How does a small protein hold on to a surface that is partly exposed strand and partly a cluster of acids? Strands offer backbone groups and shallow places to pack, while carboxylates are costly to take out of water. That was the problem posed by this site on an ASCH domain-containing protein from Eubacteriales. Every structure and binding effect described here was computed, not measured.

The target was: MDGLIIKKKWLDLIVNGKKTIEIRGSDTKKEGEKIYLLESGTHKIVATAVISATYPISCSDWSEEREEHCVDISYSDLKKRYKTPYAWVLSDVTPIKDIWYYKHPQGAVIWVKNVEVVNKN

The starting binder, a 69-residue minibinder, was: RDFFSDVIRRRRDGKTVIAHIIRKRDSPEFILPVSLREGGRFSLVFYGRFPSYEEALAAAERHIEELLR

The predicted pose of the binder on its target:
């Protein structure tokens, strides 16, 4: 099962159910797949989720889905960061109760393929 | 064909239903993920494929009505 690397700030909002849309600079082919949610920098496996939808997010979508993406910048500023911002909808977020770690492959930034769980407590 | 997306977001009595109608670039189909936000949970409750926008929209409206009953 593959894992998506997310900064702790956003991952906390995802795990507590406040943030249901992750914003990225590209599409993904992993729509419909169950994935791990991985905490950036700590090698923690925090939850599982399903990517239930992906789409290029428009200015009107940005405004309508503010509660879902939780990103407090204008669409204009978003476009400075990403030429084509994508919404990745995360559904069925299931926190992992124990502390799990994974082996972080050198150079992995966004995805870890075939996550190897190396420590369960 | 170009990428198409539409979102239908409806809220009633503490429930939010979100239906996305999406056609990926070069796809002949519209996909319809429907999700329910309630009680701090966000669940995918329906996923379907449709040959037209109108059929996807009709299915979206039916699921939204059922979920918000």
């Amino acid at each position: 099962m593959d894992g998506l690397i997310i900064k702790k700030k956003w991952l906390d909002l995802i795990v507590n159910g406040k943030k249901t849309i992750e914003i990225r600079g590209s599409d993904t082919k992993k729509e419909g797949e169950k994935i791990y949610l991985l905490e950036s920098g700590t090698h923690k496996i925090v939850a599982t989720a399903v990517i239930s939808a992906t789409y290029p997010i428009s200015c009107s979508d940005w405004s309508e889905e503010r509660e879902e993406h939780c990103v407090d910048i204008s669409y204009s500023d978003l476009k400075k960061r990403y030429k084509t911002p994508y919404a990745w909808v995360l559904s069925d977020v299931t926190p992992i109760k124990d502390i799990w770690y994974y082996k972080h492959p050198q150079g992995a930034v966004i995805w870890v393929k075939n996550v190897e769980v190396v420590n369960k407590n | 064909r170009d990428f198409f997306s539409d979102v239908i977001r409806r809220r009633r009595d503490g429930k939010t239903v979100i239906a996305h109608i999406i056609r990926k670039r070069d796809s002949p189909e519209f996909i319809l993920p429907v999700s329910l936000r309630e009680g701090g949970r966000f669940s995918l409750v329906f996923y379907g494929r449709f040959p037209s926008y109108e059929e996807a929209l009709a299915a979206a409206e039916r699921h939204i009505e059922e979920l918000l009953r």

Each step was compared with the running best, initially this starting design.

The first step combined P33->I and R37->Y. The predicted verdict was a greatly impaired binder. In the binder's third strand, P33 had grazed target S52 and A53, while R37 had hydrogen-bonded to the backbone of target G17 and K18 and paired with E68. No reliable pose remained, and neither substitution could be singled out.

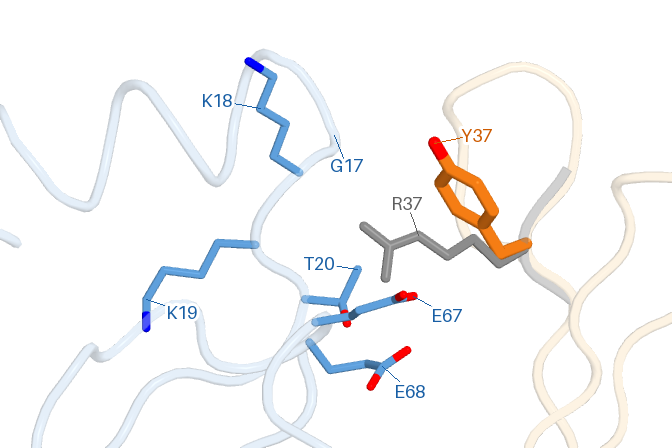
R37->Y laid onto the earlier pose near target G17, K18 and E68, with the old side chain gray, the new one orange and target residues blue. Throughout, dashed lines are the polar contacts of just the one model drawn; only those that persist from model to model count as bonds in the text.

With K24->Y and S35->Q, predicted affinity fell steeply. The binder's loop residue K24 had formed a salt bridge with target E31 and hydrogen bonds with T54, whereas S35 had only brushed target S91. The complex became uncertain, perhaps because tyrosine could not replace that charge.

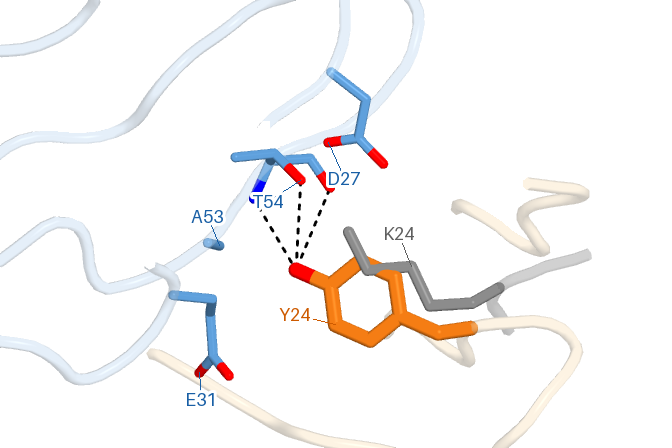
K24->Y near target D27, E31 and T54.

The variant with S43->P and Y47->R was modelled as a badly compromised binder. R47 gained a salt bridge to target E31 and a hydrogen bond to the S52 backbone, but binder H20, R37 and F42 each lost a contact. Proline, which lacks an amide hydrogen, may have disturbed the binder's fourth strand.

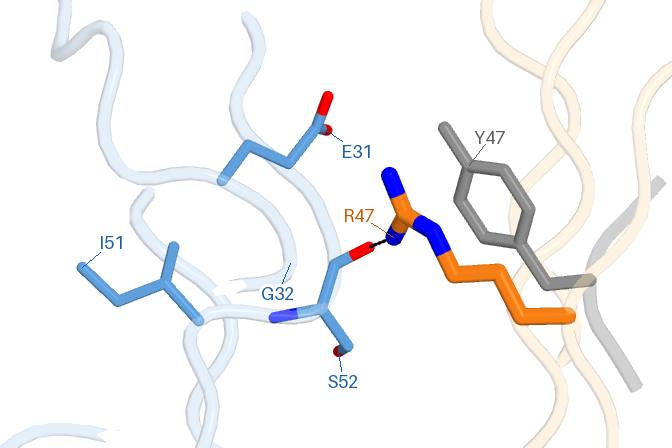
Y47->R near target E31 and S52.

For L44->P alone, the computed verdict was severe impairment. In that same strand, L44 had rested against target S52 and made a backbone hydrogen bond to D92. Proline changed both side chain and backbone, and no convincing pose survived.

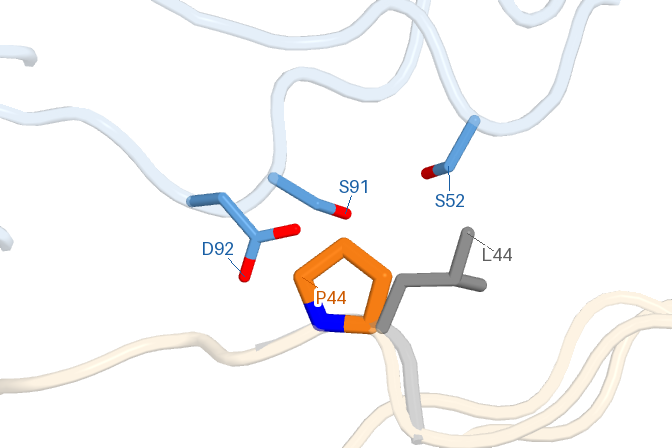
L44->P laid onto the earlier pose near target S52 and D92.

After S5->A and F42->Y, expected affinity decreased. A5 still lay against target Y55. F42 had packed against target T20, V89, L90 and S91 and paired its backbone with D92, but Y42 kept only T20 and V89. The added hydroxyl probably fitted poorly there.

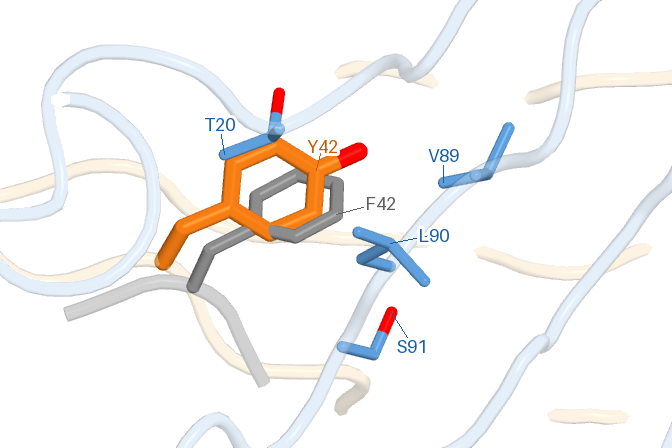
F42->Y near target T20, V89, L90 and S91.

Variant L44->S behaved as a much poorer binder in the prediction, and its placement became uncertain. Serine could still offer a normal backbone to target D92, so the leucine side chain itself seemed to matter, whether for packing on target S52 or for supporting the binder's fold.

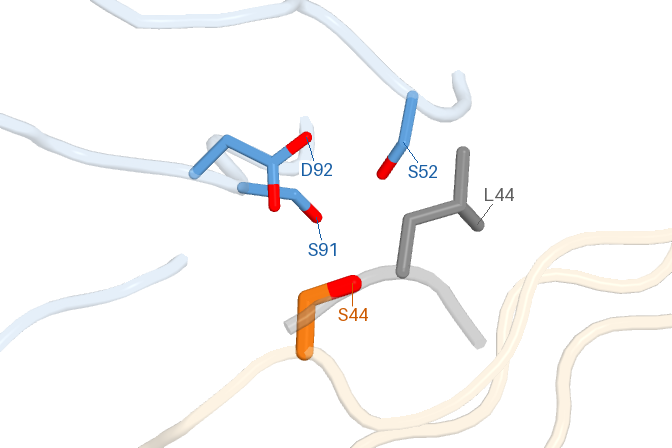
L44->S near target S52 and D92.

Next came S35->V with R37->K, and the predicted verdict was a heavily impaired binder. Lysine preserved the charge that had faced target E68, and binder S35 had scarcely met target S91, yet no dependable pose emerged. The old contacts did not settle why.

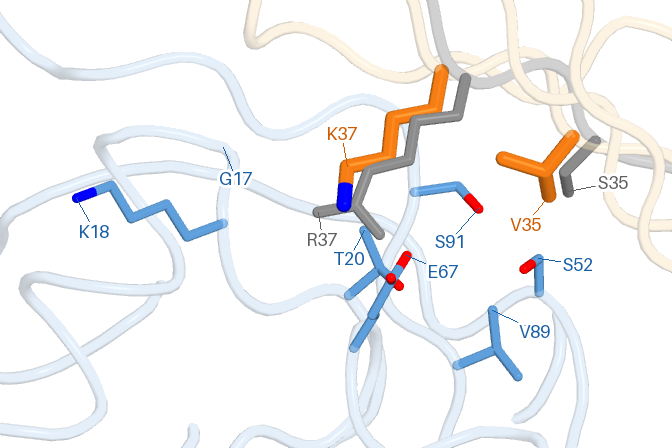
R37->K and S35->V near target G17, K18 and S91.

Following K24->R and F42->Y, computed affinity dropped sharply. These conservative substitutions altered the binder's partners for target E31 and for the patch around V89, and no clear pose was found. Either could have been responsible.

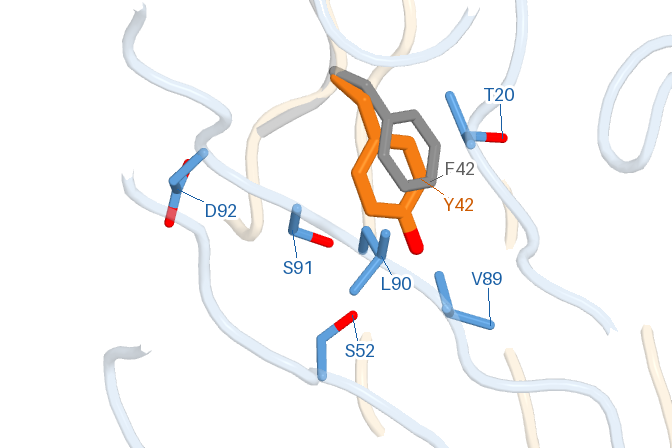
F42->Y laid onto the earlier pose near target T20, V89 and D92.

Variant V7->K was modelled as a greatly improved binder and became the running best. In the binder's first strand, valine had pressed a nonpolar group against target E65. Lysine formed a salt bridge with that acid and a hydrogen bond to target Y55. Matching the charge apparently outweighed lost contacts at binder S5, R11 and I18.

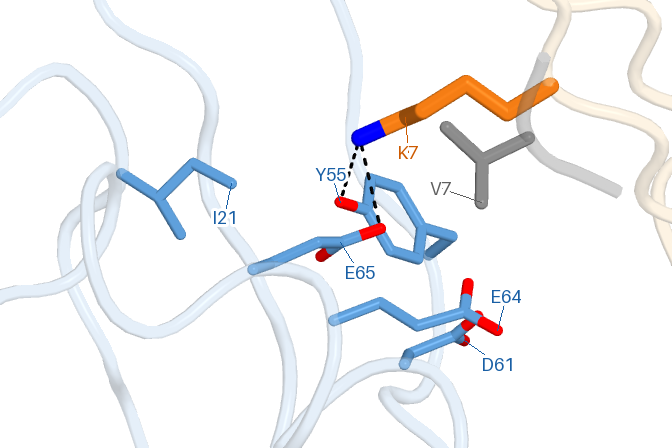
V7->K near target Y55 and E65.

For S5->R with S43->T, the predicted verdict was an improved binder, and both were carried forward. S5 had by then no lasting contact. R5 lay along target Y55, hydrogen-bonded to it and paired with D61 and E65, while binder K7 gave up Y55 and reached E68. T43 remained marginal, making arginine the likelier contributor.

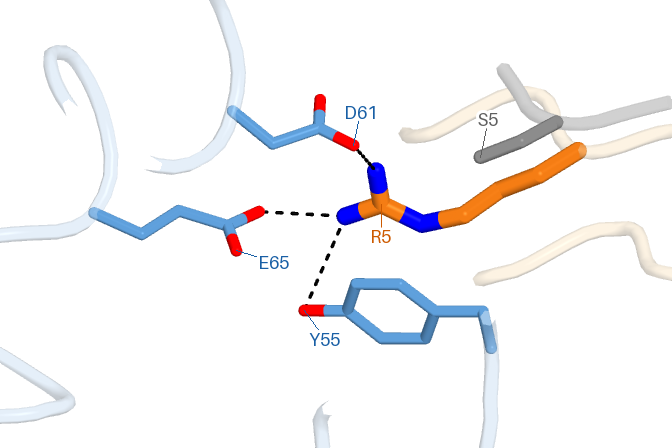
S5->R near target Y55, D61 and E65.

With P33->S and Y47->F, expected affinity increased, and both joined the running best. S33 kept proline's packing on target S52 and added a hydrogen bond to its backbone. F47 settled against target E31 and G32, where tyrosine had only skimmed the surface. Both changes looked useful, but neither was tested alone.

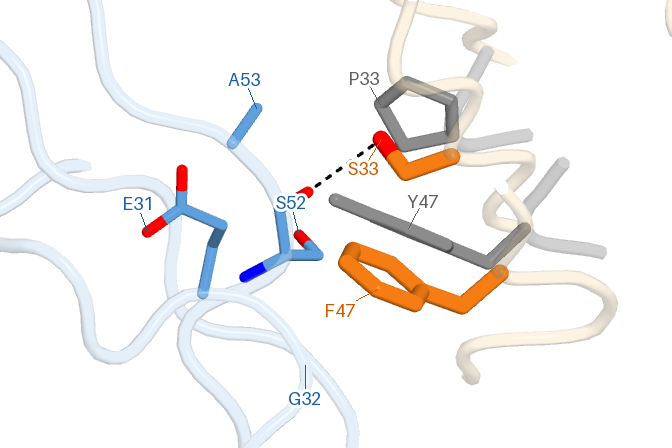
P33->S and Y47->F near target E31, G32 and S52.

The variant with K24->A and R49->Y behaved as a compromised binder in the model. K24 had by now paired with target D27 and E31 and hydrogen-bonded to T28 and T54. Alanine kept none of this, which probably explained the decline, since binder position 49 hardly reached the target with either residue.

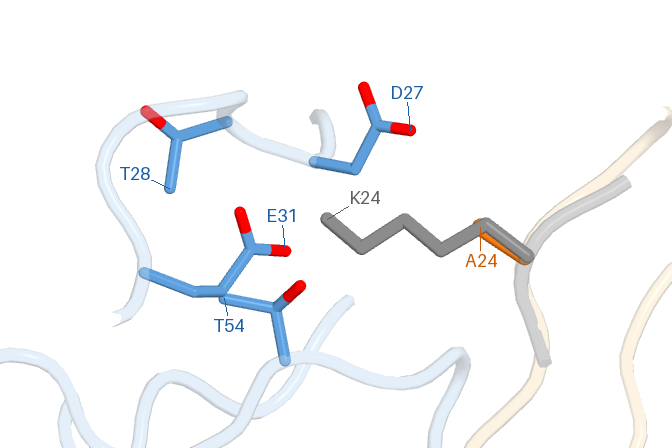
K24->A near target D27, T28, E31 and T54.

For R37->F with F47->S, the computed verdict was an impaired binder. Position 37 lost its hydrogen bond to target T20, and the small serine at 47 no longer covered target E31 and G32. Either loss might have counted.

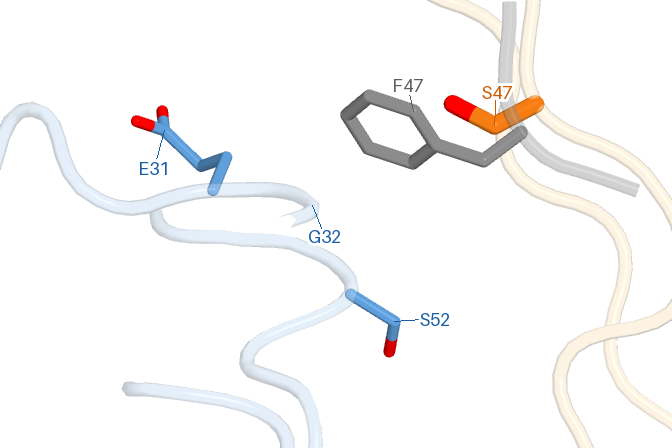
F47->S near target E31 and G32.

After R5->W and R37->L, predicted affinity was about maintained, and the running best stayed. W5 traded salt bridges for packing on target Y55 and P56 and a hydrogen bond to D61. L37 made no persistent contact. Binder R37 thus appeared dispensable in this setting, which pointed to F47->S as the previous step's likelier problem.

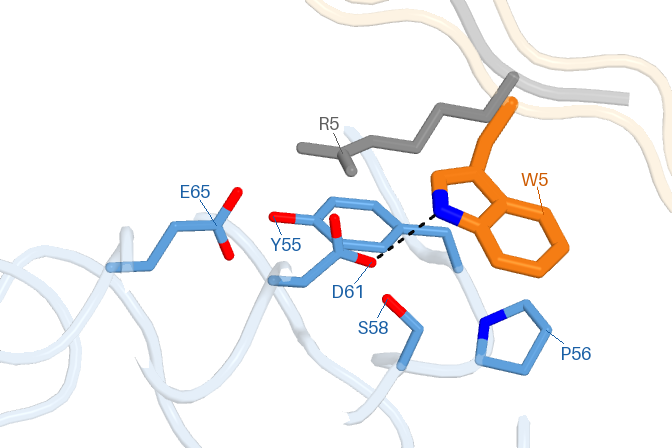
R5->W near target Y55, P56 and D61.

Variant I18->D was modelled as roughly equivalent to the running best and was not kept. Isoleucine, in the binder's second strand, had only grazed target E68. Aspartate put a like charge nearby, perhaps tolerated because water could screen it at the interface's edge.

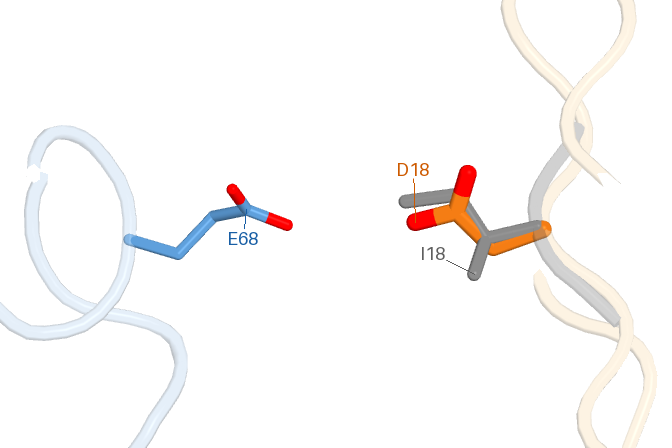
I18->D near target E68.

For the reversions R5->S and K7->V, the predicted verdict was an essentially equivalent binder, so the running best stood. Both positions lost their salt bridges, although S5 still touched target Y55. Binder R9 picked up target E65, possibly compensating, so the earlier gains evidently depended on context.

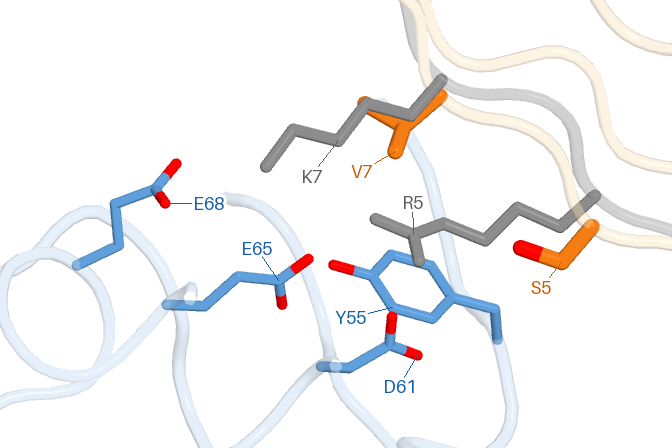
R5->S and K7->V near target Y55, D61, E65 and E68.

With R5->I and K24->L, computed affinity decreased. I5 packed against target Y55 and P56, while L24 retained only packing on target D27. Since position 5 had tolerated other uncharged residues, losing the lysine's polar network was the more plausible cause.

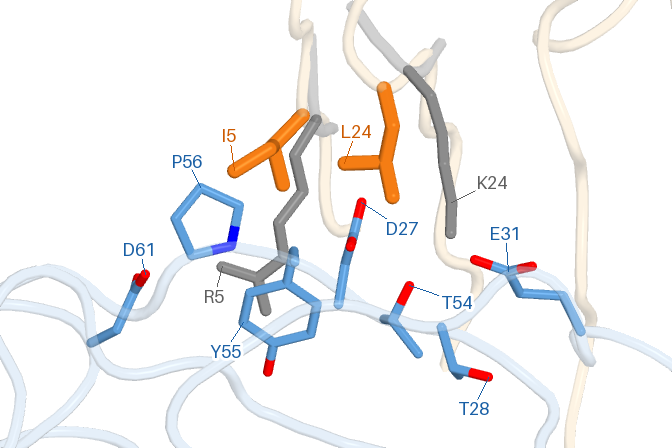
K24->L and R5->I near target D27, E31, Y55 and P56.

The variant with K7->S and L44->I behaved as a far weaker binder in the prediction. S7 lost the salt bridges to target E65 and E68. I44 moved from target V50 and S52 to S91, losing the backbone bond to D92, and the whole pose shifted. With position 7 having done without its charge before, isoleucine's branching near the backbone was the stronger suspect.

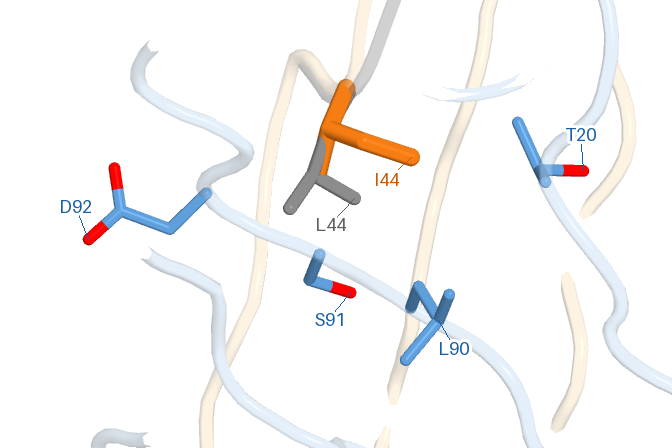
L44->I near target S91 and D92, with the old binder laid onto the new pose.

The overall best design therefore carried S5->R, V7->K, P33->S, S43->T and Y47->F. It was predicted to bind far better than the start, with a confidently modelled interface.

Its sequence was: RDFFRDKIRRRRDGKTVIAHIIRKRDSPEFILSVSLREGGRFTLVFFGRFPSYEEALAAAERHIEELLR

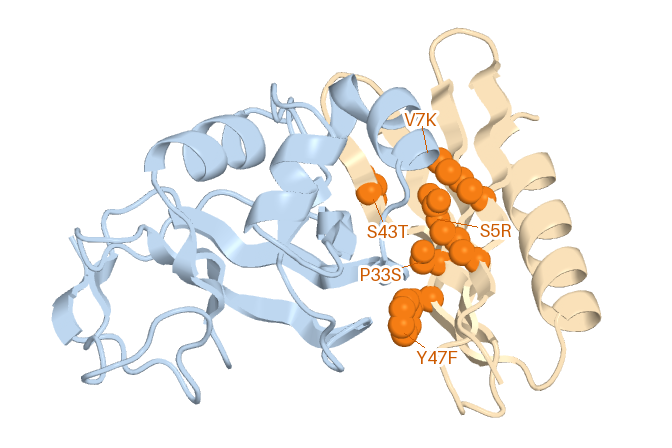
The final complex, with the target pale blue, the binder pale orange and side chains that differ from the start as orange spheres.

So what did this target want? The predictions favored a binder strand hydrogen-bonded to target D92, with phenylalanine at 42 over target T20 and V89 to S91, and leucine at 44 against V50 and S52. They favored lysine at binder 24 between target D27 and E31, although its replacements always came with another substitution. Binder S33 and F47 together suited the surface around target S52 and G32, while binder F3, H20 and I22 packed around target Y55.

Near target D61, E65 and E68, the predictions favored positive charge from the binder's first strand, but it could apparently come from position 5, 7 or 9. Binder positions 18 and 37 had some latitude. The changes to avoid were replacing L44 and, less certainly, replacing K24, adding a hydroxyl to F42, shrinking F47 or putting proline at 43.